Side-chain changes in an antibody against ThiS

The target is the sulfur carrier protein ThiS from Actinomycetota, with the sequence: MPSRRLAGVQVTVNGRASELPDGTDLPALLASLGLRAGSVVVEHNGSALLRSELAGVVLRDGDRLELVRAVAGG

The starting binder is an antibody Fv, with the sequence: VH: QVQLVQSGAEVKKPGASVKVSCKASGYSFILHVMHWVRQAPGQGLEWMGYIFIIFGIAKYHQNFKDRVTMTRDTSISTAYMELSRLRSDDTAVYYCARRDNSTGSGEIIGYWGQGTTVTVSS VL: DIVMSQSPSSLSASVGDRVTITCKSSQSLYDDDDDDNYLAWYQQKPGKSPKLLIYWASTRASGVPDRFSGSGSGTDFTLTISSLQPEDFATYYCQQDYSDWTFGQGTKLEIK

The two are predicted to dock like this:
Amino acid sequence: MPSRRLAGVQVTVNGRASELPDGTDLPALLASLGLRAGSVVVEHNGSALLRSELAGVVLRDGDRLELVRAVAGG
Amino acid sequence: QVQLVQSGAEVKKPGASVKVSCKASGYSFILHVMHWVRQAPGQGLEWMGYIFIIFGIAKYHQNFKDRVTMTRDTSISTAYMELSRLRSDDTAVYYCARRDNSTGSGEIIGYWGQGTTVTVSS
Amino acid sequence: DIVMSQSPSSLSASVGDRVTITCKSSQSLYDDDDDDNYLAWYQQKPGKSPKLLIYWASTRASGVPDRFSGSGSGTDFTLTISSLQPEDFATYYCQQDYSDWTFGQGTKLEIK
């Protein structure tokens, strides 16, 4: 039996629920928010991602993201 | 405070088009879906479709698919609904609406624009 | 489309009355994975936009008085106003958001 059809995927960004199209990847989300990959620390479902890992992340329903601006030395 | 403020009333002739705007404030516009709903005089609510603001991807109800276009301008936090080839039975109040789904908290808040009256008459 | 049918279409009642409005969907709105029913209730007064009252069949939206309650599961849902107040005379709509949106035809609640 097919389950409920979602309009897209529902994710949490910095504690705030969001609804995004199916297939949205993390680089596209960051770009849409005006965030450069080198200027942000990304925690995905409790795990901090290396910059090299960002390109491989396609958002799934229920994903939790914490985005924190990285500040050089300080 | 979330607000959805719509453009003013329009009077159109059959065959024309109308473009209704909906300016959003008080939330991260890009991260949400915007719905459009209309209500003919004395009638119920009729869902027209929605748009994912992030990429401008829209889904239209079959009844409007050939005549409606939903767009947005993220630089001014404004969504648009354009309905073409207007008929007299398109006379209605047109609403933009957002349902905030706060997954972590379980709270949902419904936000509706004030409505835009579109009158189609010869 | 999931068809939403409300009953009654209109209702006359007095302040202090208990009022029930029913809503029936053409298919189940229950999602096993979420353990929720994707059914909402709205109140609309003349010249105003709809106001969300109830979501997930039984959860009151913020700021909604506790005299409003929702119940039901699957295909059969009820909105109850336990003690009608003067400000409650309005049109009420059920709405499913299980698959896109569809609305019931409305129930007009009038003062007797």
């Amino acid at each position: 039996m097919p389950s409920r059809r979602l309009a897209g995927v529902q994710v949490t960004v910095n504690g705030r629920a969001s609804e995004l199209p199916d297939g949205t990847d993390l680089p596209a989300l960051l770009a849409s928010l005006g965030l450069r990959a080198g200027s942000v620390v990304v925690e995905h479902n409790g795990s901090a991602l290396l910059r090299s890992e960002l390109a491989g992340v396609v958002l799934r329903d229920g994903d939790r993201l914490e985005l924190v601006r990285a500040v050089a030395g300080g | 405070q979330v607000q959805l403020v719509q453009s003013g009333a329009e009077v159109k002739k059959p065959g024309a088009s109308v473009k209704v705007s909906c300016k959003a404030s008080g939330y991260s516009f890009i991260l949400h879906v915007m719905h459009w709903v209309r209500q003919a005089p004395g009638q119920g609510l009729e869902w027209m479709g929605y748009i994912f603001i992030i990429f401008g991807i829209a889904k239209y109800h079959q009844n409007f698919k050939d005549r409606v276009t939903m767009t947005r301008d993220t630089s001014i936090s404004t969504a648009y609904m354009e309905l073409s080839r207007l008929r007299s039975d398109d006379t209605a109040v047109y609403y933009c609406a957002r349902r905030d789904n706060s997954t972590g908290s379980g709270e949902i808040i419904g936000y509706w624009g004030q409505g835009t009256t579109v009158t189609v008459s010869s | 489309d999931i068809v939403m049918s409300q009953s009654p279409s209109s209702l006359s009642a007095s302040v202090g009355d208990r009022v029930t409005i029913t809503c029936k969907s053409s298919q189940s709105l229950y999602d096993d994975d979420d353990d929720d029913n994707y059914l909402a209730w709205y109140q609309q007064k003349p010249g105003k936009s709809p106001k969300l009252l109830i979501y997930w069949a039984s959860t009151r939206a913020s700021g909604v008085p506790d005299r409003f309650s929702g119940s039901g599961s699957g295909t059969d849902f009820t909105l109850t106003i336990s003690s009608l107040q003067p400000e409650d005379f309005a049109t009420y709509y059920c709405q499913q958001d299980y698959s896109d949106w569809t609305f019931g035809q409305g129930t007009k609640l009038e003062i007797k």

HC and LC mark residues of the antibody's heavy and light chains, and numbering runs sequentially along each chain. All structures and outcomes here come from computation, with nothing measured in a lab.

The site on ThiS has a largely nonpolar patch, where Leu20, Pro21 and Thr24 meet the helical residues Ala28, Leu29, Ser32 and Leu33. CDR-H1 and CDR-H2 cover this patch, and HC Leu31 makes a backbone-to-backbone hydrogen bond with Glu19 on a target strand. The light chain gathers around target Arg4, in a positively charged loop near the N terminus. Each mutant is compared with the working design, the best so far, beginning with the starting Fv.

The first mutant combines HC Phe55Thr and LC Tyr98Gly. HC Phe55, in CDR-H2, rests on target Pro21, Thr24 and Ala28, while LC Tyr98, in CDR-L3, lies against target Arg4 and hydrogen bonds to its backbone. The mutant is a poorer predicted binder, and its position on the target is uncertain. Losing two aromatic rings probably removes useful packing, though their separate costs are unknown.

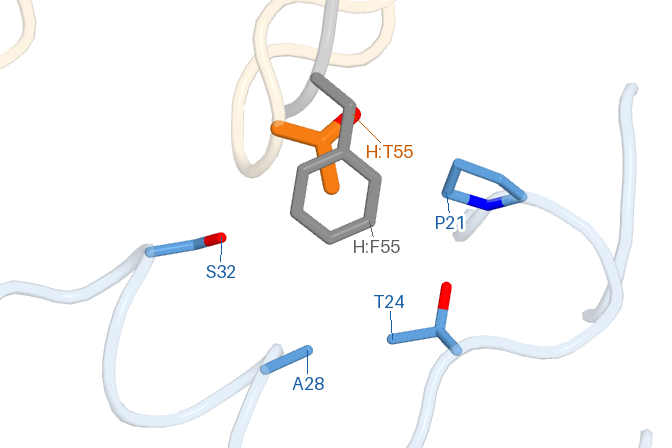
HC Phe55Thr is shown near target Pro21, Thr24 and Ala28, with the old side chain gray, the new one orange and target residues blue. Dashes in these pictures mark polar contacts in a single prediction; the text follows the consensus of the predictions, so the two can differ.

HC Tyr50Phe removes the hydroxyl from a CDR-H2 residue that touches target Ala7 and hydrogen bonds to its backbone. The result is a poorer predicted binder, with no reliable pose. Phenylalanine keeps the ring but cannot make that bond, which suggests the hydroxyl helps seat this design.

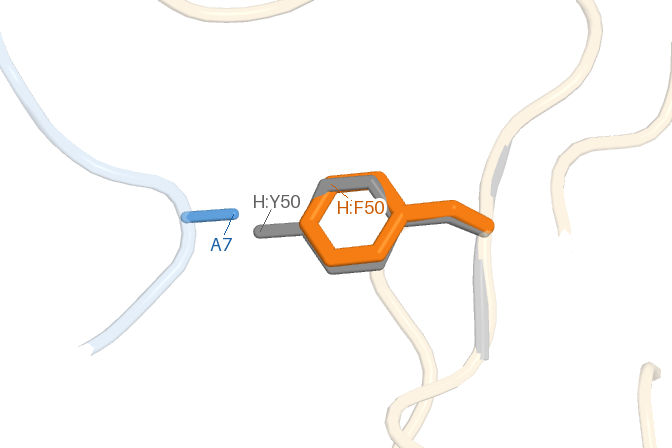
HC Tyr50Phe is shown beside target Ala7, with the mutant laid onto the working design's pose.

In CDR-H3, HC Thr103Pro replaces a residue that only grazes target Ala17. This gives a poorer predicted binder whose contacts cannot be assigned with confidence. So light a contact explains little, but proline may restrict the loop's backbone in an unhelpful way.

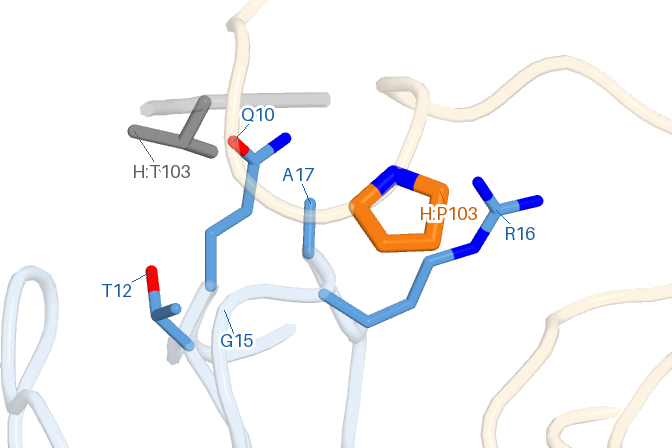
HC Thr103Pro is overlaid on the working design's pose, near target Gln10, Thr12 and Ala17.

HC Ile54Tyr alters a CDR-H2 residue nestled among target Leu20, Pro21, Leu29 and Ser32. The mutant is a poorer predicted binder and has no dependable placement. Isoleucine seems to fit this mostly nonpolar spot, where a longer ring with a polar tip may be hard to accommodate.

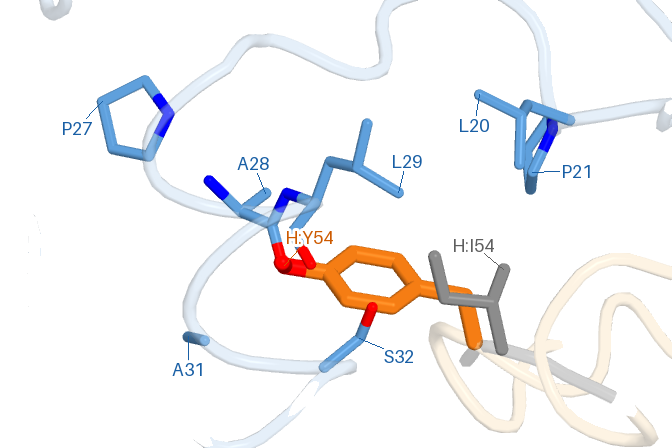
HC Ile54Tyr is shown with target Leu20, Pro21, Leu29 and Ser32.

LC Asp100Arg reverses the charge of a CDR-L3 residue in faint contact with target Arg5. A poorer predicted binder results. The modelled complex is too uncertain to read, but repulsion between the new arginine and the target's basic loop is a reasonable inference.

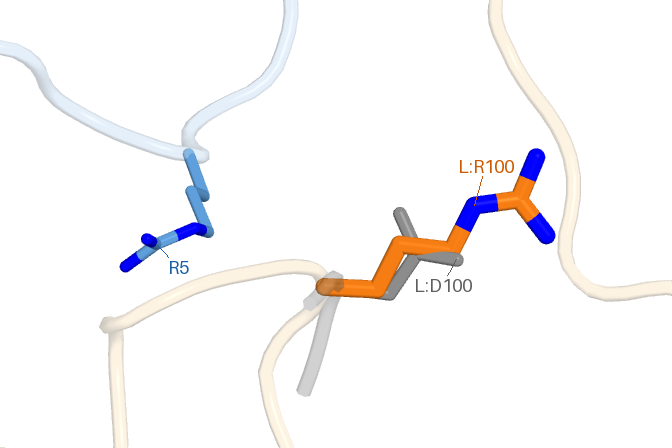
LC Asp100Arg is shown beside target Arg5.

LC Asp31Tyr places a ring in CDR-L1, where the aspartate sits against target Arg4. This mutant is a poorer predicted binder, again without a trustworthy pose. The negative charge probably complements the arginine in a way that extra bulk cannot replace. The starting Fv remains the working design.

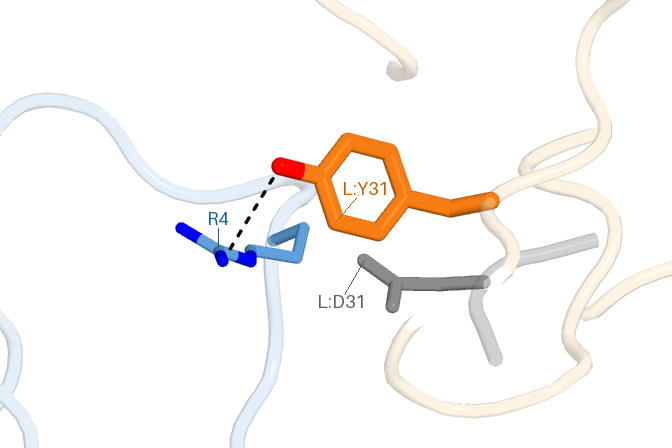
LC Asp31Tyr is shown beside target Arg4.

The next mutant pairs HC Asn101Pro in CDR-H3 with LC Tyr38Phe in CDR-L1. The asparagine brushes target Gln10 and Ala17, and the tyrosine leans on target Arg4. Together they make a better predicted binder, and both changes enter the working design. HC Pro101 now packs against target Gln10 and Glu19, while LC Phe38 meets target Arg5. Proline may steady the loop against the target's strands, but the gain cannot be assigned to either change alone.

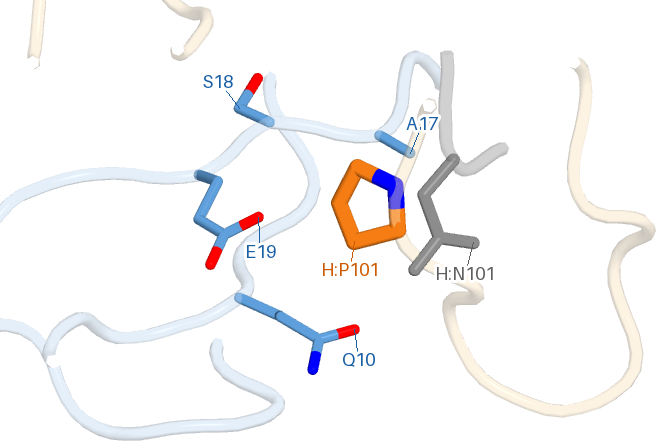
HC Asn101Pro is shown with target Gln10, Ala17, Ser18 and Glu19.

HC Pro101Ile exchanges that proline, which touches target Gln10 and Glu19, for a branched side chain. The mutant is a poorer predicted binder, so proline stays. The isoleucine contacts target Ala17 instead, and HC Thr103 gains contacts with target Thr12 and Gly15, including a hydrogen bond to the Gly15 backbone. The loop appears to settle differently, and its new contacts seem not to compensate for the old arrangement.

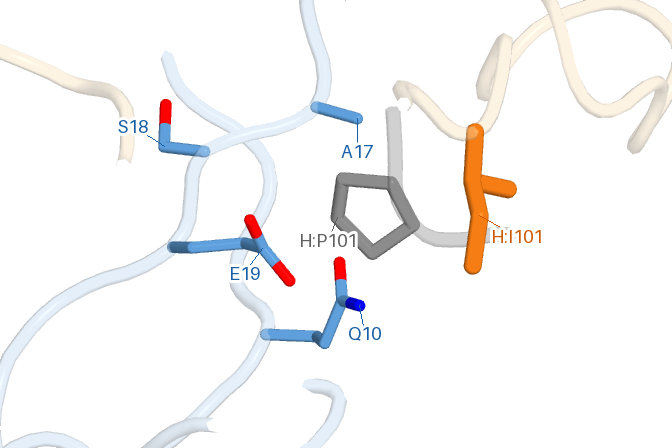
HC Pro101Ile is shown with target Gln10, Ala17, Ser18 and Glu19.

HC Glu107Gly removes an acidic CDR-H3 side chain that has no lasting contact with the target. This yields a better predicted binder, which becomes the working design. The glycine makes no steady contact either, but HC Arg99 gains a salt bridge to target Glu19. The effect is probably indirect: removing the glutamate may free HC Arg99 from a competing charge, or glycine may let the loop adjust.

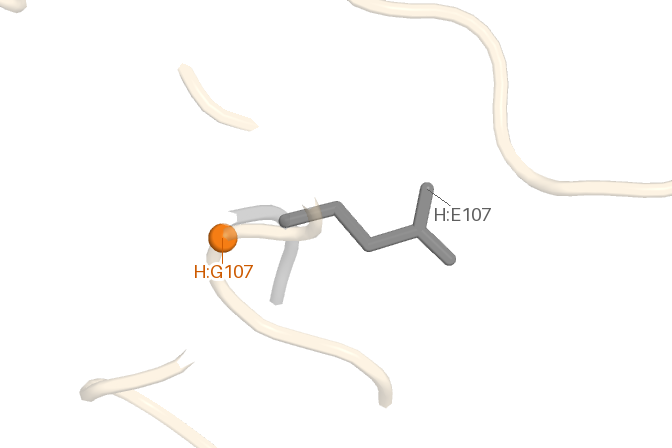
HC Glu107Gly is shown, with no target residue near enough to draw.

In CDR-L3, LC Asp97Tyr replaces an aspartate that just reaches target Arg4. The outcome is a poorer predicted binder. The tyrosine finds no stable partner on the target, so the change seems to give up a favorable charge near the arginine for nothing in return.

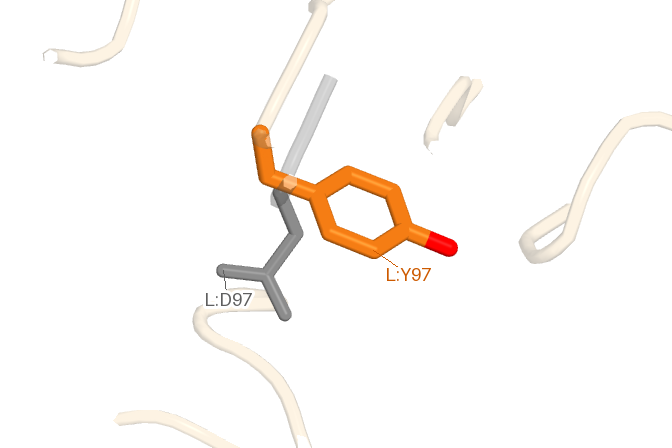
LC Asp97Tyr is shown, with no target residue within drawing distance.

HC Ile30Tyr and HC Phe52Trp enlarge two side chains at once. HC Ile30, in CDR-H1, touches target Ser32, and HC Phe52, in CDR-H2, lies across target Ala7, Gly8, Glu19, Leu20 and Pro21. The pair produces a far poorer predicted binder that cannot be placed reliably. Crowding of a close-fitting surface is plausible, and either change or both could be responsible.

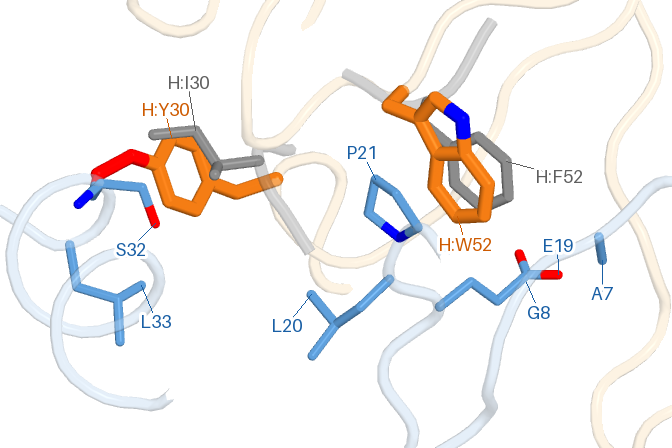
HC Phe52Trp and HC Ile30Tyr are shown with target Ala7, Gly8, Glu19, Leu20, Pro21 and Ser32.

Another mutant joins HC Ile54Tyr with HC Ser102Thr. The isoleucine still sits among target Leu20, Pro21, Leu29 and Ser32, while the serine, in CDR-H3, has no regular target contact. This is a much poorer predicted binder, with an unresolved pose. Tyrosine is the likelier cause, since it was unfavorable alone in the starting design, although the threonine may contribute.

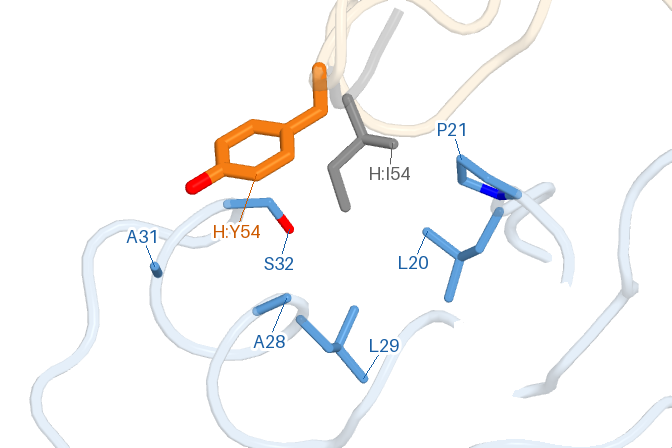
HC Ile54Tyr is shown near target Leu20, Pro21, Ala28, Leu29 and Ser32.

LC Asp33Tyr changes a CDR-L1 residue that holds no steady contact with ThiS. The mutant proves a far poorer predicted binder. The tyrosine reaches target Pro2, and the backbone of HC Gly104 gains a hydrogen bond to target Gln10. These contacts do not explain the drop. One possibility is that the aspartate attracts the target's basic loop from a distance.

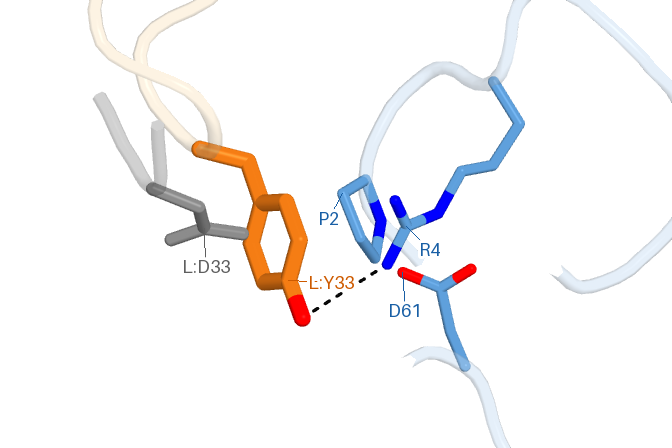
LC Asp33Tyr is shown with target Pro2, Arg4 and Asp61.

HC Val33Ala comes together with HC Phe55Met. The valine, in CDR-H1, presses against target Glu19, and the phenylalanine covers target Pro21, Thr24 and Ala28. A much poorer predicted binder emerges, with no pose firm enough to interpret. Shortening one side chain and trading a flat ring for a flexible chain could each loosen the packing, and this mutant does not separate them.

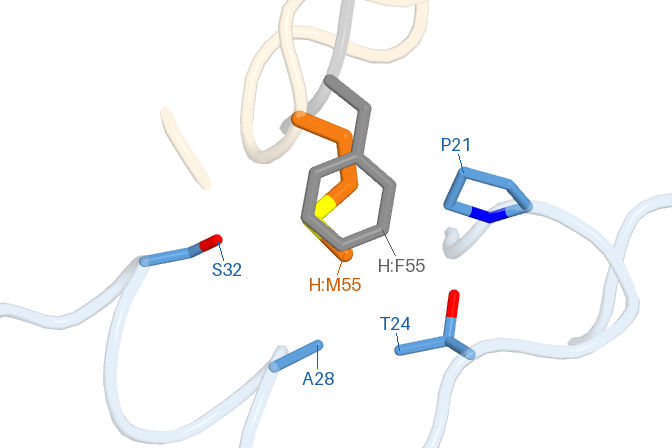
HC Phe55Met is shown with target Pro21, Thr24, Ala28 and Ser32.

LC Phe38Glu adds an acid to CDR-L1, at a position where the phenylalanine has no consistent target contact in the current working design. The mutant is about as good a predicted binder, and phenylalanine is kept. The glutamate forms a salt bridge with target Arg5, but the cost of drawing charged groups away from water may cancel the benefit.

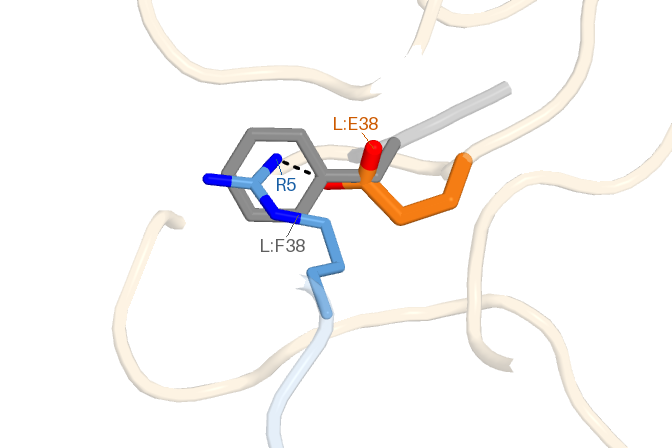
LC Phe38Glu is shown beside target Arg5.

HC Ile57Glu puts a charge in CDR-H2, where the isoleucine rests on target Pro21. The change makes a better predicted binder and is carried forward. The glutamate only skims Pro21, while LC Tyr98 gains a contact with target Ser3. The local contacts do not account for the gain, though a small shift of the whole Fv or a more favorable surface charge might.

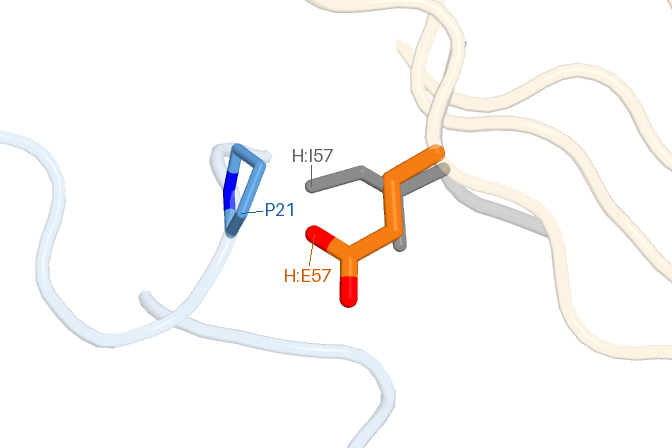
HC Ile57Glu is shown beside target Pro21.

HC Phe52Leu substitutes a smaller nonpolar side chain for the ring that spans target Ala7, Gly8, Glu19, Leu20 and Pro21. The mutant is a far poorer predicted binder and is set aside. The antibody takes a different pose, with the leucine against target Gly34 and Leu35. Along with the earlier double mutant carrying tryptophan here, this suggests that phenylalanine's size and shape help hold the original pose.

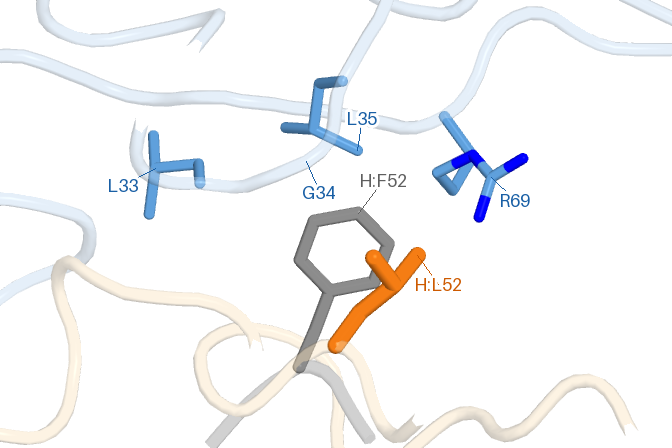
HC Phe52Leu is shown near target Leu33, Gly34, Leu35 and Arg69, with the working design laid onto the mutant's pose.

The best design of the series carries HC Ile57Glu, HC Asn101Pro, HC Glu107Gly and LC Tyr38Phe. It is a far better predicted binder than the starting Fv, and its interface is modelled with moderate confidence.

Its sequence is: VH: QVQLVQSGAEVKKPGASVKVSCKASGYSFILHVMHWVRQAPGQGLEWMGYIFIIFGEAKYHQNFKDRVTMTRDTSISTAYMELSRLRSDDTAVYYCARRDPSTGSGGIIGYWGQGTTVTVSS VL: DIVMSQSPSSLSASVGDRVTITCKSSQSLYDDDDDDNFLAWYQQKPGKSPKLLIYWASTRASGVPDRFSGSGSGTDFTLTISSLQPEDFATYYCQQDYSDWTFGQGTKLEIK

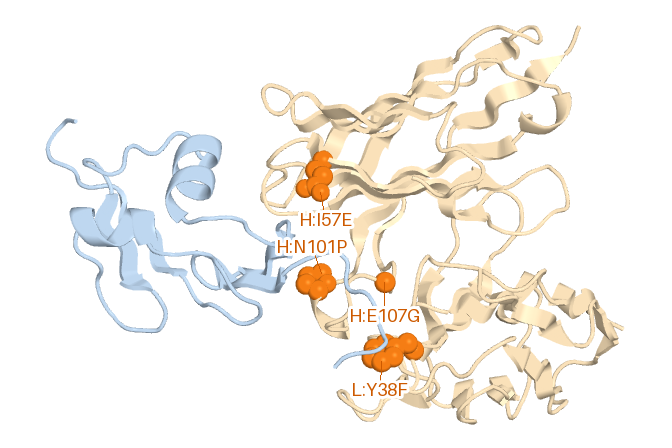
The whole final complex is shown with the target pale blue, the binder pale orange and the side chains that differ from the start as orange spheres.

Against ThiS, the predictions favor a closely fitted nonpolar core around target Leu20, Pro21 and the adjoining helix. That means phenylalanine at HC positions 52 and 55 and isoleucine at HC position 54, flanked by HC Ile30, Leu31 and Val33. The evidence for HC positions 30, 33 and 55 comes only from paired changes. Tyrosine is preferred to phenylalanine at HC position 50, beside target Ala7, although its hydrogen bond is absent from the final model. At HC position 57, glutamate is favored over isoleucine.

Along the target's strands, the favored design adds polar links. HC Leu31 pairs its backbone with target Glu19, HC His32 bonds to the backbone of target Ala17, and HC Arg99 engages target Gln10 and Glu19. CDR-H3 fares best with proline at HC position 101 and glycine at HC position 107, perhaps because they shape the loop.

Facing the target's basic loop, the predictions favor keeping the aspartates at LC positions 31, 33, 97 and 100. In the final model LC Asp97 forms a salt bridge with target Arg4, while LC Phe38 and LC Tyr98 lie against that same arginine. The changes to avoid are replacing those aspartates with tyrosine or a positive charge, enlarging or shrinking the core side chains, and placing proline at HC position 103. An added contact, even a salt bridge, does not by itself make a better predicted binder.